# A minibinder for dihydroneopterin aldolase, mutant by mutant

An arginine stands at the centre of this site, long, positively charged and within reach of several binder side chains at once. It belongs to bacterial dihydroneopterin aldolase, an enzyme of folate biosynthesis. The binder is a small protein of one main helix and several strands. Both the structures and the direction of every binding change below were computed, and no experiment has confirmed them.

Target sequence: MDRIFIDELRVEAWVGIYPRERGARQTIELNLEFGVPDAAAQHDDIADTIDYAEVIARIRKELGERHFNLLETLGEFVVAMLTEDFGAPWVKISIAKTGVARGVKRVGVAIERGKLA

Starting design: GILARLSEEEFNRLVEEPLARGLPGEWEYIPEFPTDDPVFSIPADPDRPNIRYVFADGYFYLAELPPR

Folding the sequences together gives this model.
């Protein structure tokens, strides 16, 4: 199964429960990897693949409109978008906050769902 | 510059006041803090907007920043 990857996608989102997280949208870093049907390579047809530009735009729109308490919940929302709305059979994502802990560059969650063919 | 270092507990309690007043918080790059990441700031007092509570790299501050 071919895979699309989107690395170091920076998105502003309302995420977390601390006062500093309730007071402003926080920049988070997403790394996405998801499967596409093999038919896309065989037919050279955008209808047979996932449009990564549309994925990026949708993530920015949806995460800008919502409030999440946990990175895990935000992550499940993005996974559901890729699997249900974009039809990805397999998804692996990570979501991180940066610069939020002493001596730690990134802290976040990783989620893998679906079936690698 | 940095006016004081705060504990996390003290910072969280103090930030509730400007949030309750509707003052805007920001996650932004602040040159006075040596980090590659955006830092959180919010005015500590509506009458003194350059006096801000700042969270950066896991540390909590009261700071006076230049006007922007």
């Amino acid at each position: 199964m071919d895979r699309i990857f989107i690395d170091e996608l920076r998105v502003e989102a309302w995420v977390g429960i601390y006062p500093r997280e309730r007071g402003a949208r926080q920049t988070i870093e997403l790394n996405l990897e998801f499967g596409v049907p093999d038919a896309a390579a065989q037919h050279d047809d955008i209808a047979d693949t996932i449009d990564y530009a549309e994925v990026i735009a949708r993530i920015r729109k949806e995460l800008g409109e919502r409030h999440f308490n946990l990175l895990e919940t935000l992550g499940e929302f993005v996974v559901a978008m890729l699997t249900e709305d974009f039809g990805a059979p397999w998804v692996k994502i990570s979501i991180a906050k940066t610069g939020v802990a002493r001596g730690v560059k990134r802290v976040g969650v990783a989620i893998e769902r679906g079936k690698l063919a | 510059g940095i006016l004081a270092r705060l504990s996390e507990e003290e910072f969280n309690r103090l930030v509730e006041e400007p949030l309750a007043r509707g003052l805007p918080g920001e996650w932004e790059y602040i040159p006075e803090f040596p980090t590659d990441d955006p830092v959180f700031s919010i005015p500590a007092d509506p009458d003194r907007p350059n006096i801000r509570y700042v969270f950066a790299d896991g540390y909590f501050y009261l700071a006076e920043l230049p006007p922007r």

The arginine is the target's R20. In the starting model, binder E8 paired with its charge, while W27, F40, F55 and F60 rested against it. The binder's helix also covered the target's P19 with N12, V15 and L19. At the far edge, D37 met the target's T98, G99 and K105, and Y59 sat on R102. Each mutant below was built on the working design of the moment.

1. The first mutant was E16→L/G25→R. It would seem from the predictions that E16→L/G25→R left affinity for the target lower. Helix residue E16 had formed a salt bridge with the target's R22, and loop residue G25 had shared a backbone hydrogen bond with G23. The model could not place the new side chains with confidence. Leucine has no charge to offer R22, which may be part of the reason. The starting design stayed the working design.

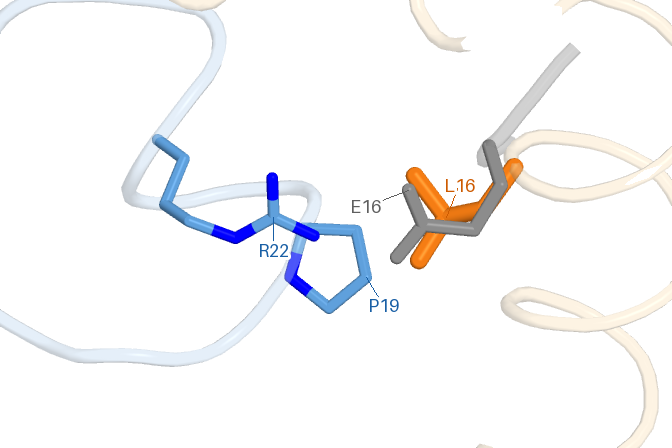
E16→L laid onto the earlier design's pose, with the old side chain in gray, the new one in orange and the target's P19 and R22 in blue. The close-ups each come from a single predicted structure, whose polar contacts are dashed; the text counts only contacts that most of the models share.

2. Next came D37→G/F40→Q. Here D37→G/F40→Q was predicted to lower binding. D37, in a loop, had hydrogen-bonded to the target's T98 and made a salt bridge with K105; F40, on a strand, had covered R20 and G23. The mutant's own contacts could not be modelled reliably. Glycine has no side chain to replace the aspartate's, and glutamine swaps an aromatic ring for a polar chain, so both changes plausibly cost something. Neither was kept.

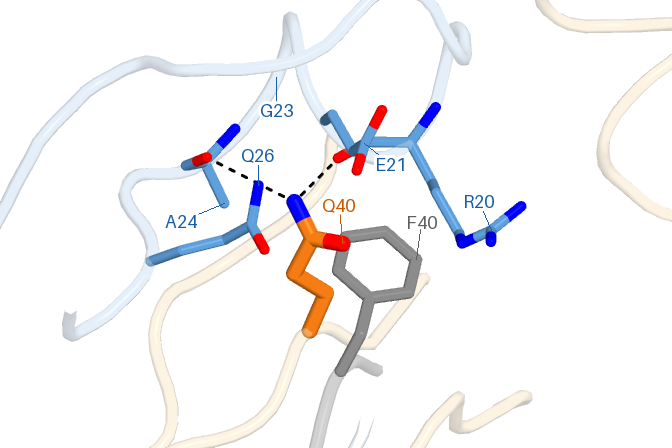
F40→Q beside the target's R20, E21, G23, A24 and Q26.

3. The third mutant was N12→Q/A56→E. The N12→Q/A56→E variant of the binder was predicted to keep its affinity, more or less. N12 had touched the target's P19 from the helix, and Q12 held no lasting contact; E56, on a strand, only grazed G99. The whole pose shifted. E16 traded R22 for R20 and also met P19, as did W27, while E8 and V15 lost their contacts. Gains and losses may simply have offset each other. The working design was unchanged.

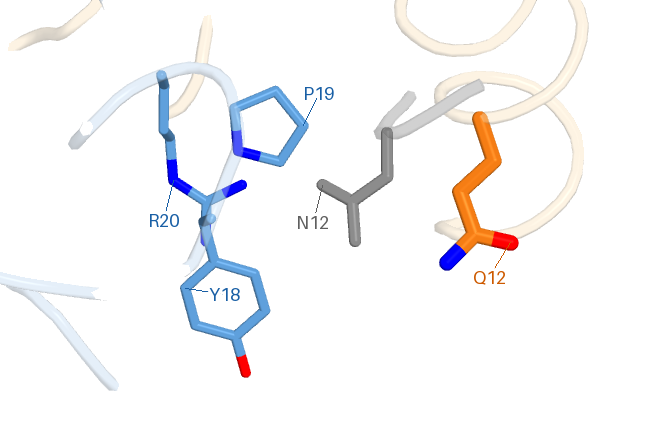
N12→Q with the target's Y18, P19 and R20.

4. Then the helix was altered twice, with E8→R/E16→M. It would seem, by prediction, that E8→R/E16→M left affinity for the target lower. Both glutamates had made salt bridges, E8 with the target's R20 and E16 with R22. No trustworthy placement emerged for the replacements. An arginine at 8 would bring positive charge towards positive charge, and methionine has none to give, which probably suits this arginine-rich patch poorly. Both glutamates stayed.

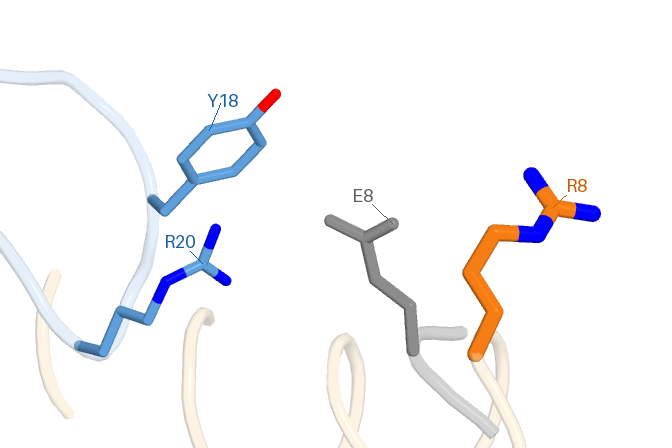
E8→R laid onto the earlier design's pose, near the target's Y18 and R20.

5. The next mutant was F11→N/F60→I. Here F11→N/F60→I was expected to lower binding. F60, on a strand, had rested against the target's R20, which helix residue F11 only brushed. Where the new side chains would settle remained uncertain. Both changes removed an aromatic ring near R20, and that loss may have mattered, though the pair cannot be separated. The working design kept both phenylalanines.

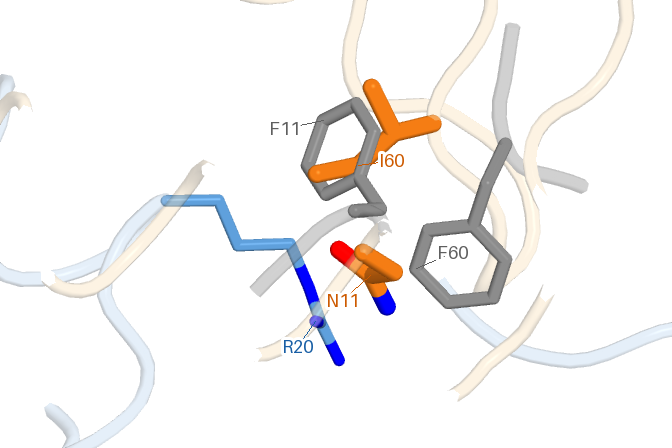
F60→I and F11→N laid onto the earlier design's pose, around the target's R20.

6. F11→Y/F40→L followed. The F11→Y/F40→L variant of the binder was predicted to lose affinity. F11 touched the target's R20 only lightly, whereas F40 covered both R20 and G23. The modelled pose was too uncertain to show what replaced those contacts. Leucine is greasy but not aromatic, so it may be a weaker partner for an arginine. The working design carried on as before.

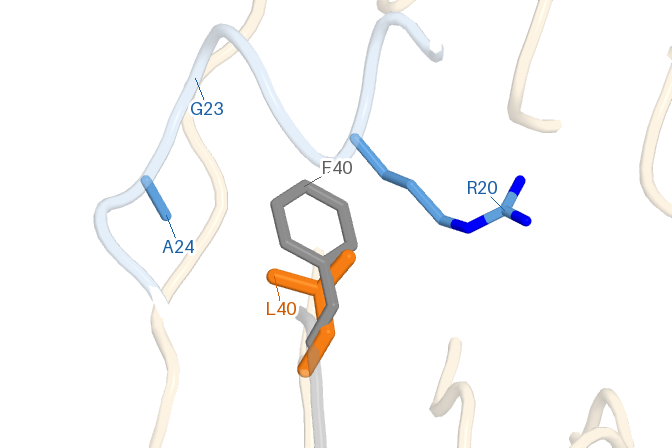
F40→L with the target's R20, G23 and A24.

7. The next mutant was R5→E/W27→T. It would seem that R5→E/W27→T left predicted affinity for the target higher. On the first strand, R5 had no steady contact, and E5 formed a salt bridge with the target's R102. On the second, W27 had covered R20, A24 and Q26; the smaller T27 hydrogen-bonded to the backbone of R25 instead. E16 gained contact with P19, while E8 and F60 let go of R20. Opposite charges at 5 offer a plausible reason, but the pair was not split. Both changes entered the working design.

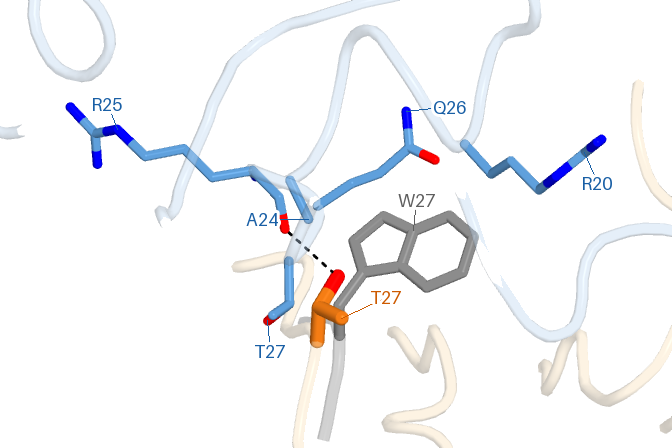
W27→T beside the target's R20, A24, R25, Q26 and T27.

8. F11→W/L19→Y came next. Here F11→W/L19→Y was predicted to lower binding by a large margin. In the new working design, F11 rested against the target's R20, and L19, further along the helix, against P19 and G23. The mutant gave no dependable view of either new side chain. Both are bulkier than what they replaced, so crowding is a possible cause. Neither was carried forward.

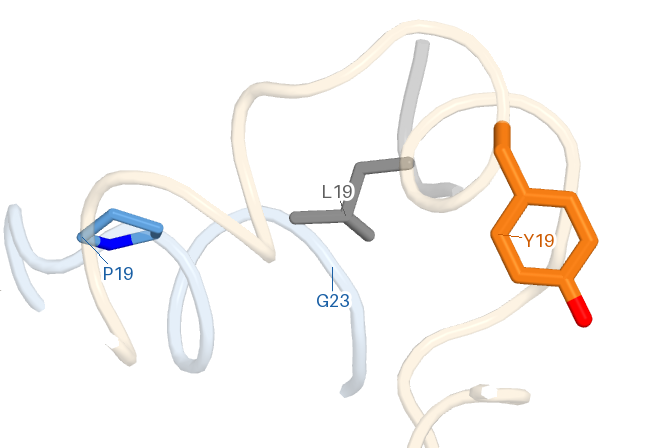
L19→Y laid onto the earlier design's pose, with the target's P19 and G23.

9. Two strand aromatics changed in F55→L/Y59→Q. The F55→L/Y59→Q variant of the binder was predicted to lose a great deal of affinity. F55 had covered the target's R20 and V100, and Y59 had sat on R102. Their replacements could not be positioned reliably. Each change took a ring away from an arginine, which may explain the fall. The working design kept both rings.

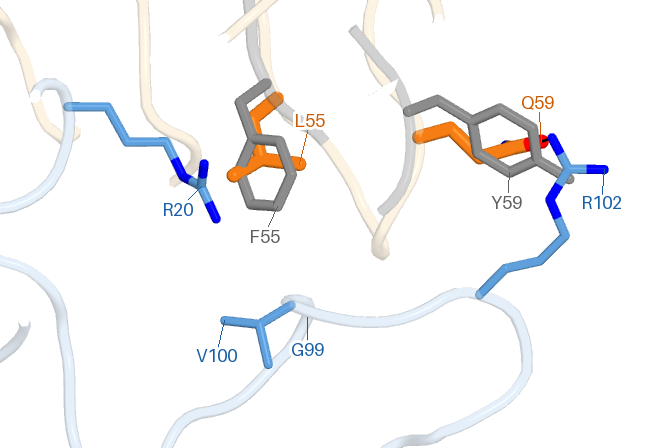
F55→L and Y59→Q with the target's R20, G99, V100 and R102.

10. The next mutant was L19→F/F55→M. It would seem from the modelling that L19→F/F55→M left affinity for the target far lower. L19 had touched the target's P19 and G23, and F55 had covered R20 and V100. What the new residues touched stayed unclear. Both replacements are greasy, so lost polarity is not the issue; a poorer match of size and shape is one possibility. Both changes were dropped.

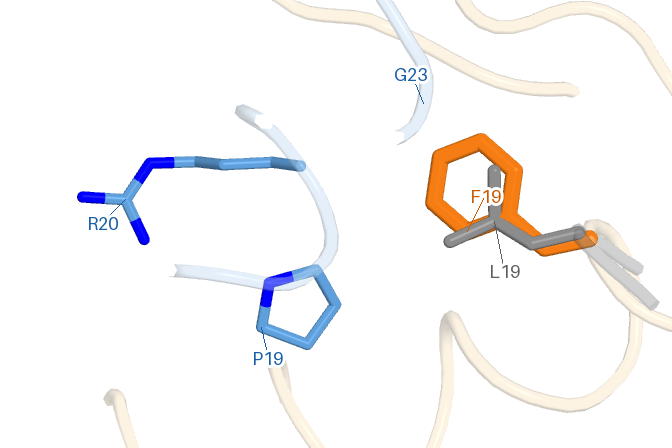
L19→F near the target's P19, R20 and G23.

11. F11→Y/D37→N was tried next. Here F11→Y/D37→N was predicted to lower binding sharply. F11 had rested on the target's R20, and D37 had hydrogen-bonded to T98. The model was not confident about the mutant's contacts. Both changes are small, one adding a hydroxyl and the other removing a charge, and the known contacts do not explain so large a drop. The working design stood.

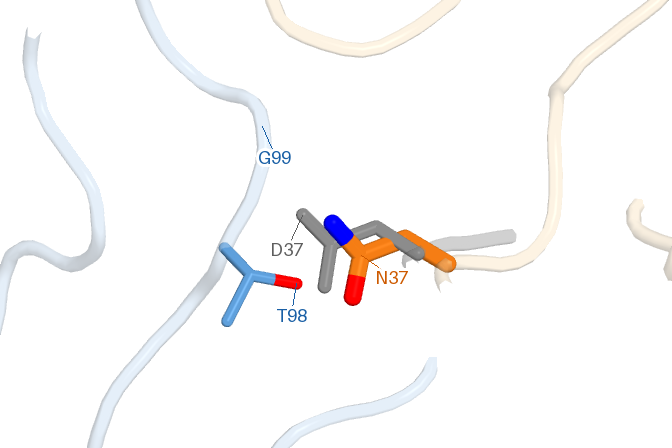
D37→N beside the target's T98 and G99.

12. Then came E16→V/Y59→F. The E16→V/Y59→F variant of the binder was predicted to lose much of its affinity. E16 had touched the target's P19 and paired with R22, and Y59 had covered R102. Again, no reliable new contacts could be read. Valine cannot pair with R22, a likely part of the cost, while phenylalanine keeps the ring and loses only a hydroxyl. The working design retained E16 and Y59.

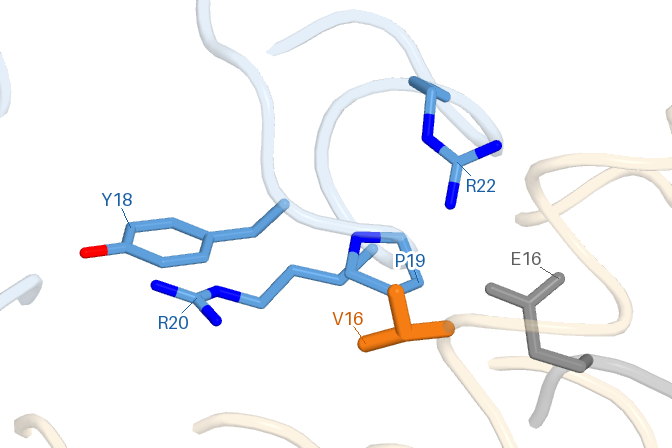
E16→V laid onto the earlier design's pose, with the target's Y18, P19, R20 and R22.

13. The next mutant was L19→I/F60→L. It would seem, on the predictions, that L19→I/F60→L left affinity for the target far lower. L19 had covered the target's P19 and G23, whereas F60 now only skimmed R20. The new pose was unclear. Isoleucine is as greasy as leucine but shaped differently, which may matter; the contacts alone do not account for the scale of the loss. Neither change was adopted.

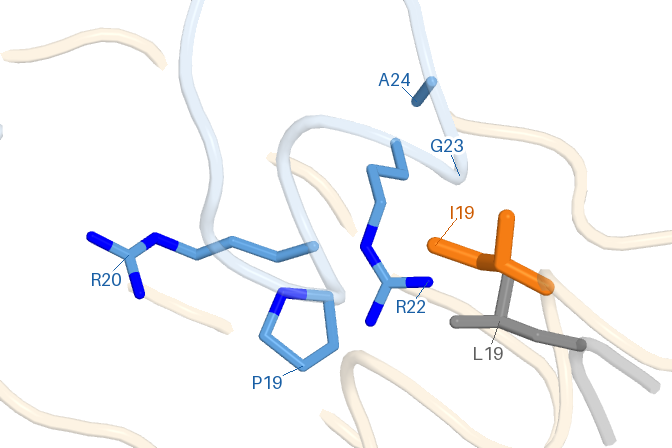
L19→I laid onto the earlier design's pose, around the target's P19, R20, R22, G23 and A24.

14. E26→F/T27→S altered neighbours on the second strand. Here E26→F/T27→S was predicted to raise binding. F26 merely grazed the target's A24, as E26 had, and S27 kept the hydrogen bond to the backbone of R25. Elsewhere, D37 gained a salt bridge with R10. That new charge pairing may have helped, but the contacts at 26 and 27 hardly explain the result. Both changes joined the working design.

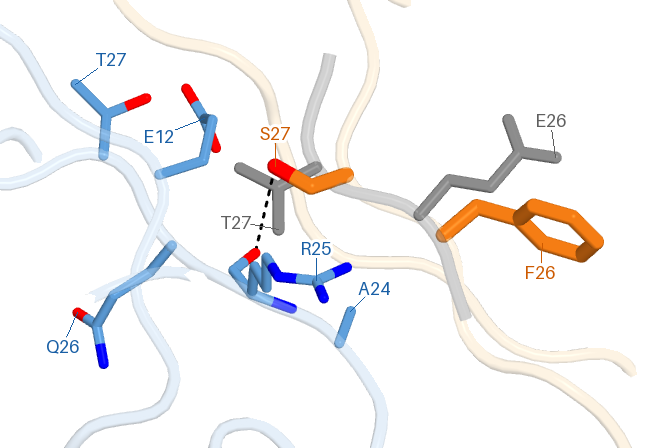
T27→S and E26→F with the target's E12, A24, R25, Q26 and T27.

15. S27→T/D37→Y restored one earlier residue and changed a loop. The S27→T/D37→Y variant of the binder was predicted to gain affinity. T27 held the same hydrogen bond to the backbone of the target's R25. D37 had paired with R10 and hydrogen-bonded to T98; Y37 gave those up and covered R10, T98, K105 and R106. A large aromatic ring can suit long, positively charged side chains, which may outweigh the lost charge. Both changes were carried forward.

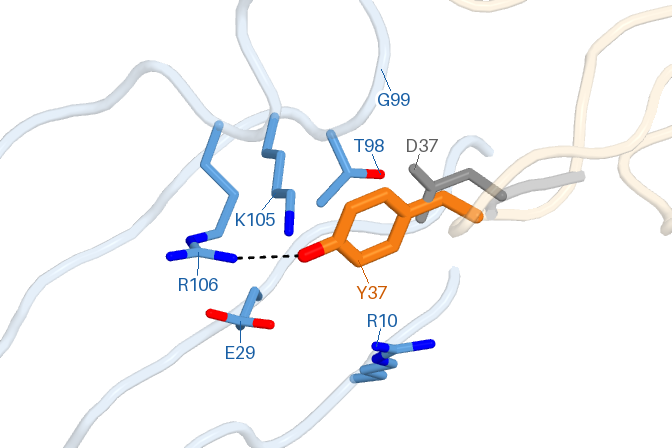
D37→Y with the target's R10, E29, T98, G99, K105 and R106.

16. The last mutant was E5→D/L19→H. It would seem that E5→D/L19→H left predicted affinity for the target far lower. E5 had paired with the target's R102, and L19 had covered P19. The replacements found no dependable position in the model. Aspartate keeps the charge on a shorter side chain, and histidine is more polar than leucine; either could have hurt. The working design remained as it was.

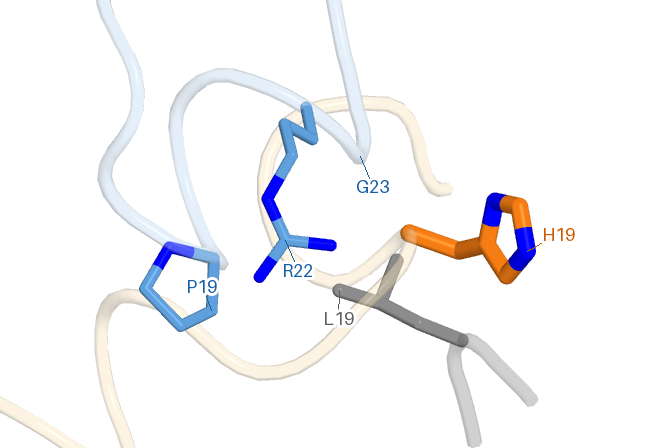
L19→H laid onto the earlier design's pose, with the target's P19, R22 and G23.

The best design overall was therefore the mutant from paragraph 15, carrying R5→E, E26→F, W27→T and D37→Y relative to the start. Its predicted binding was far better than the starting design's, and its interface was modelled with confidence.

Final design: GILAELSEEEFNRLVEEPLARGLPGFTEYIPEFPTDYPVFSIPADPDRPNIRYVFADGYFYLAELPPR

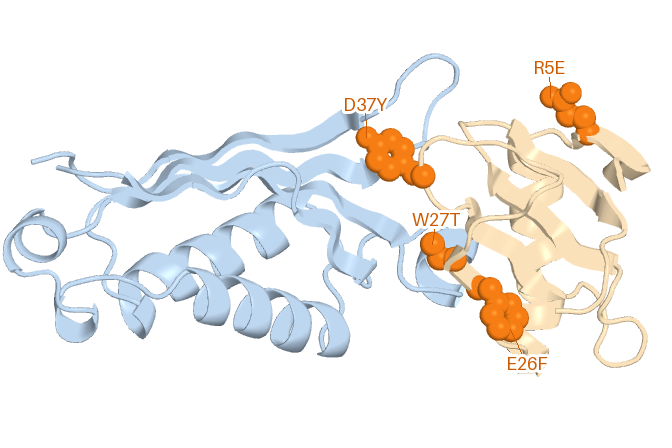
The whole final complex, with the target in pale blue, the binder in pale orange and the side chains that differ from the start as orange spheres.

What does this target want from a binder? The predictions favor a helix that covers P19 with N12, V15 and L19. Leucine looks best at 19, since tyrosine, phenylalanine, isoleucine and histidine all fared much worse, though always beside a second change. Position 16 favors glutamate, facing R22; the uncharged replacements all lost ground, again in pairs.

Around R20, the predictions favor aromatic rings at 40 and 55, and Y59 does similar work on R102. Glutamate at 5 also answers R102, and shortening it to aspartate looks risky. Threonine at 27 reaches the backbone of R25, and serine can do the same. At 37, a broad tyrosine was favored over aspartate, while glycine and asparagine did poorly, so losing the charge seems acceptable only when something larger takes over. None of these pairs was separated, so each lesson is a lead.

The things to avoid are positive charge facing the arginines, greasy residues in place of E16, and the loss of rings that cover R20 or R102. The backbone contacts of G25, D57 and G58 also look worth preserving, although only G25 was ever changed, and never alone.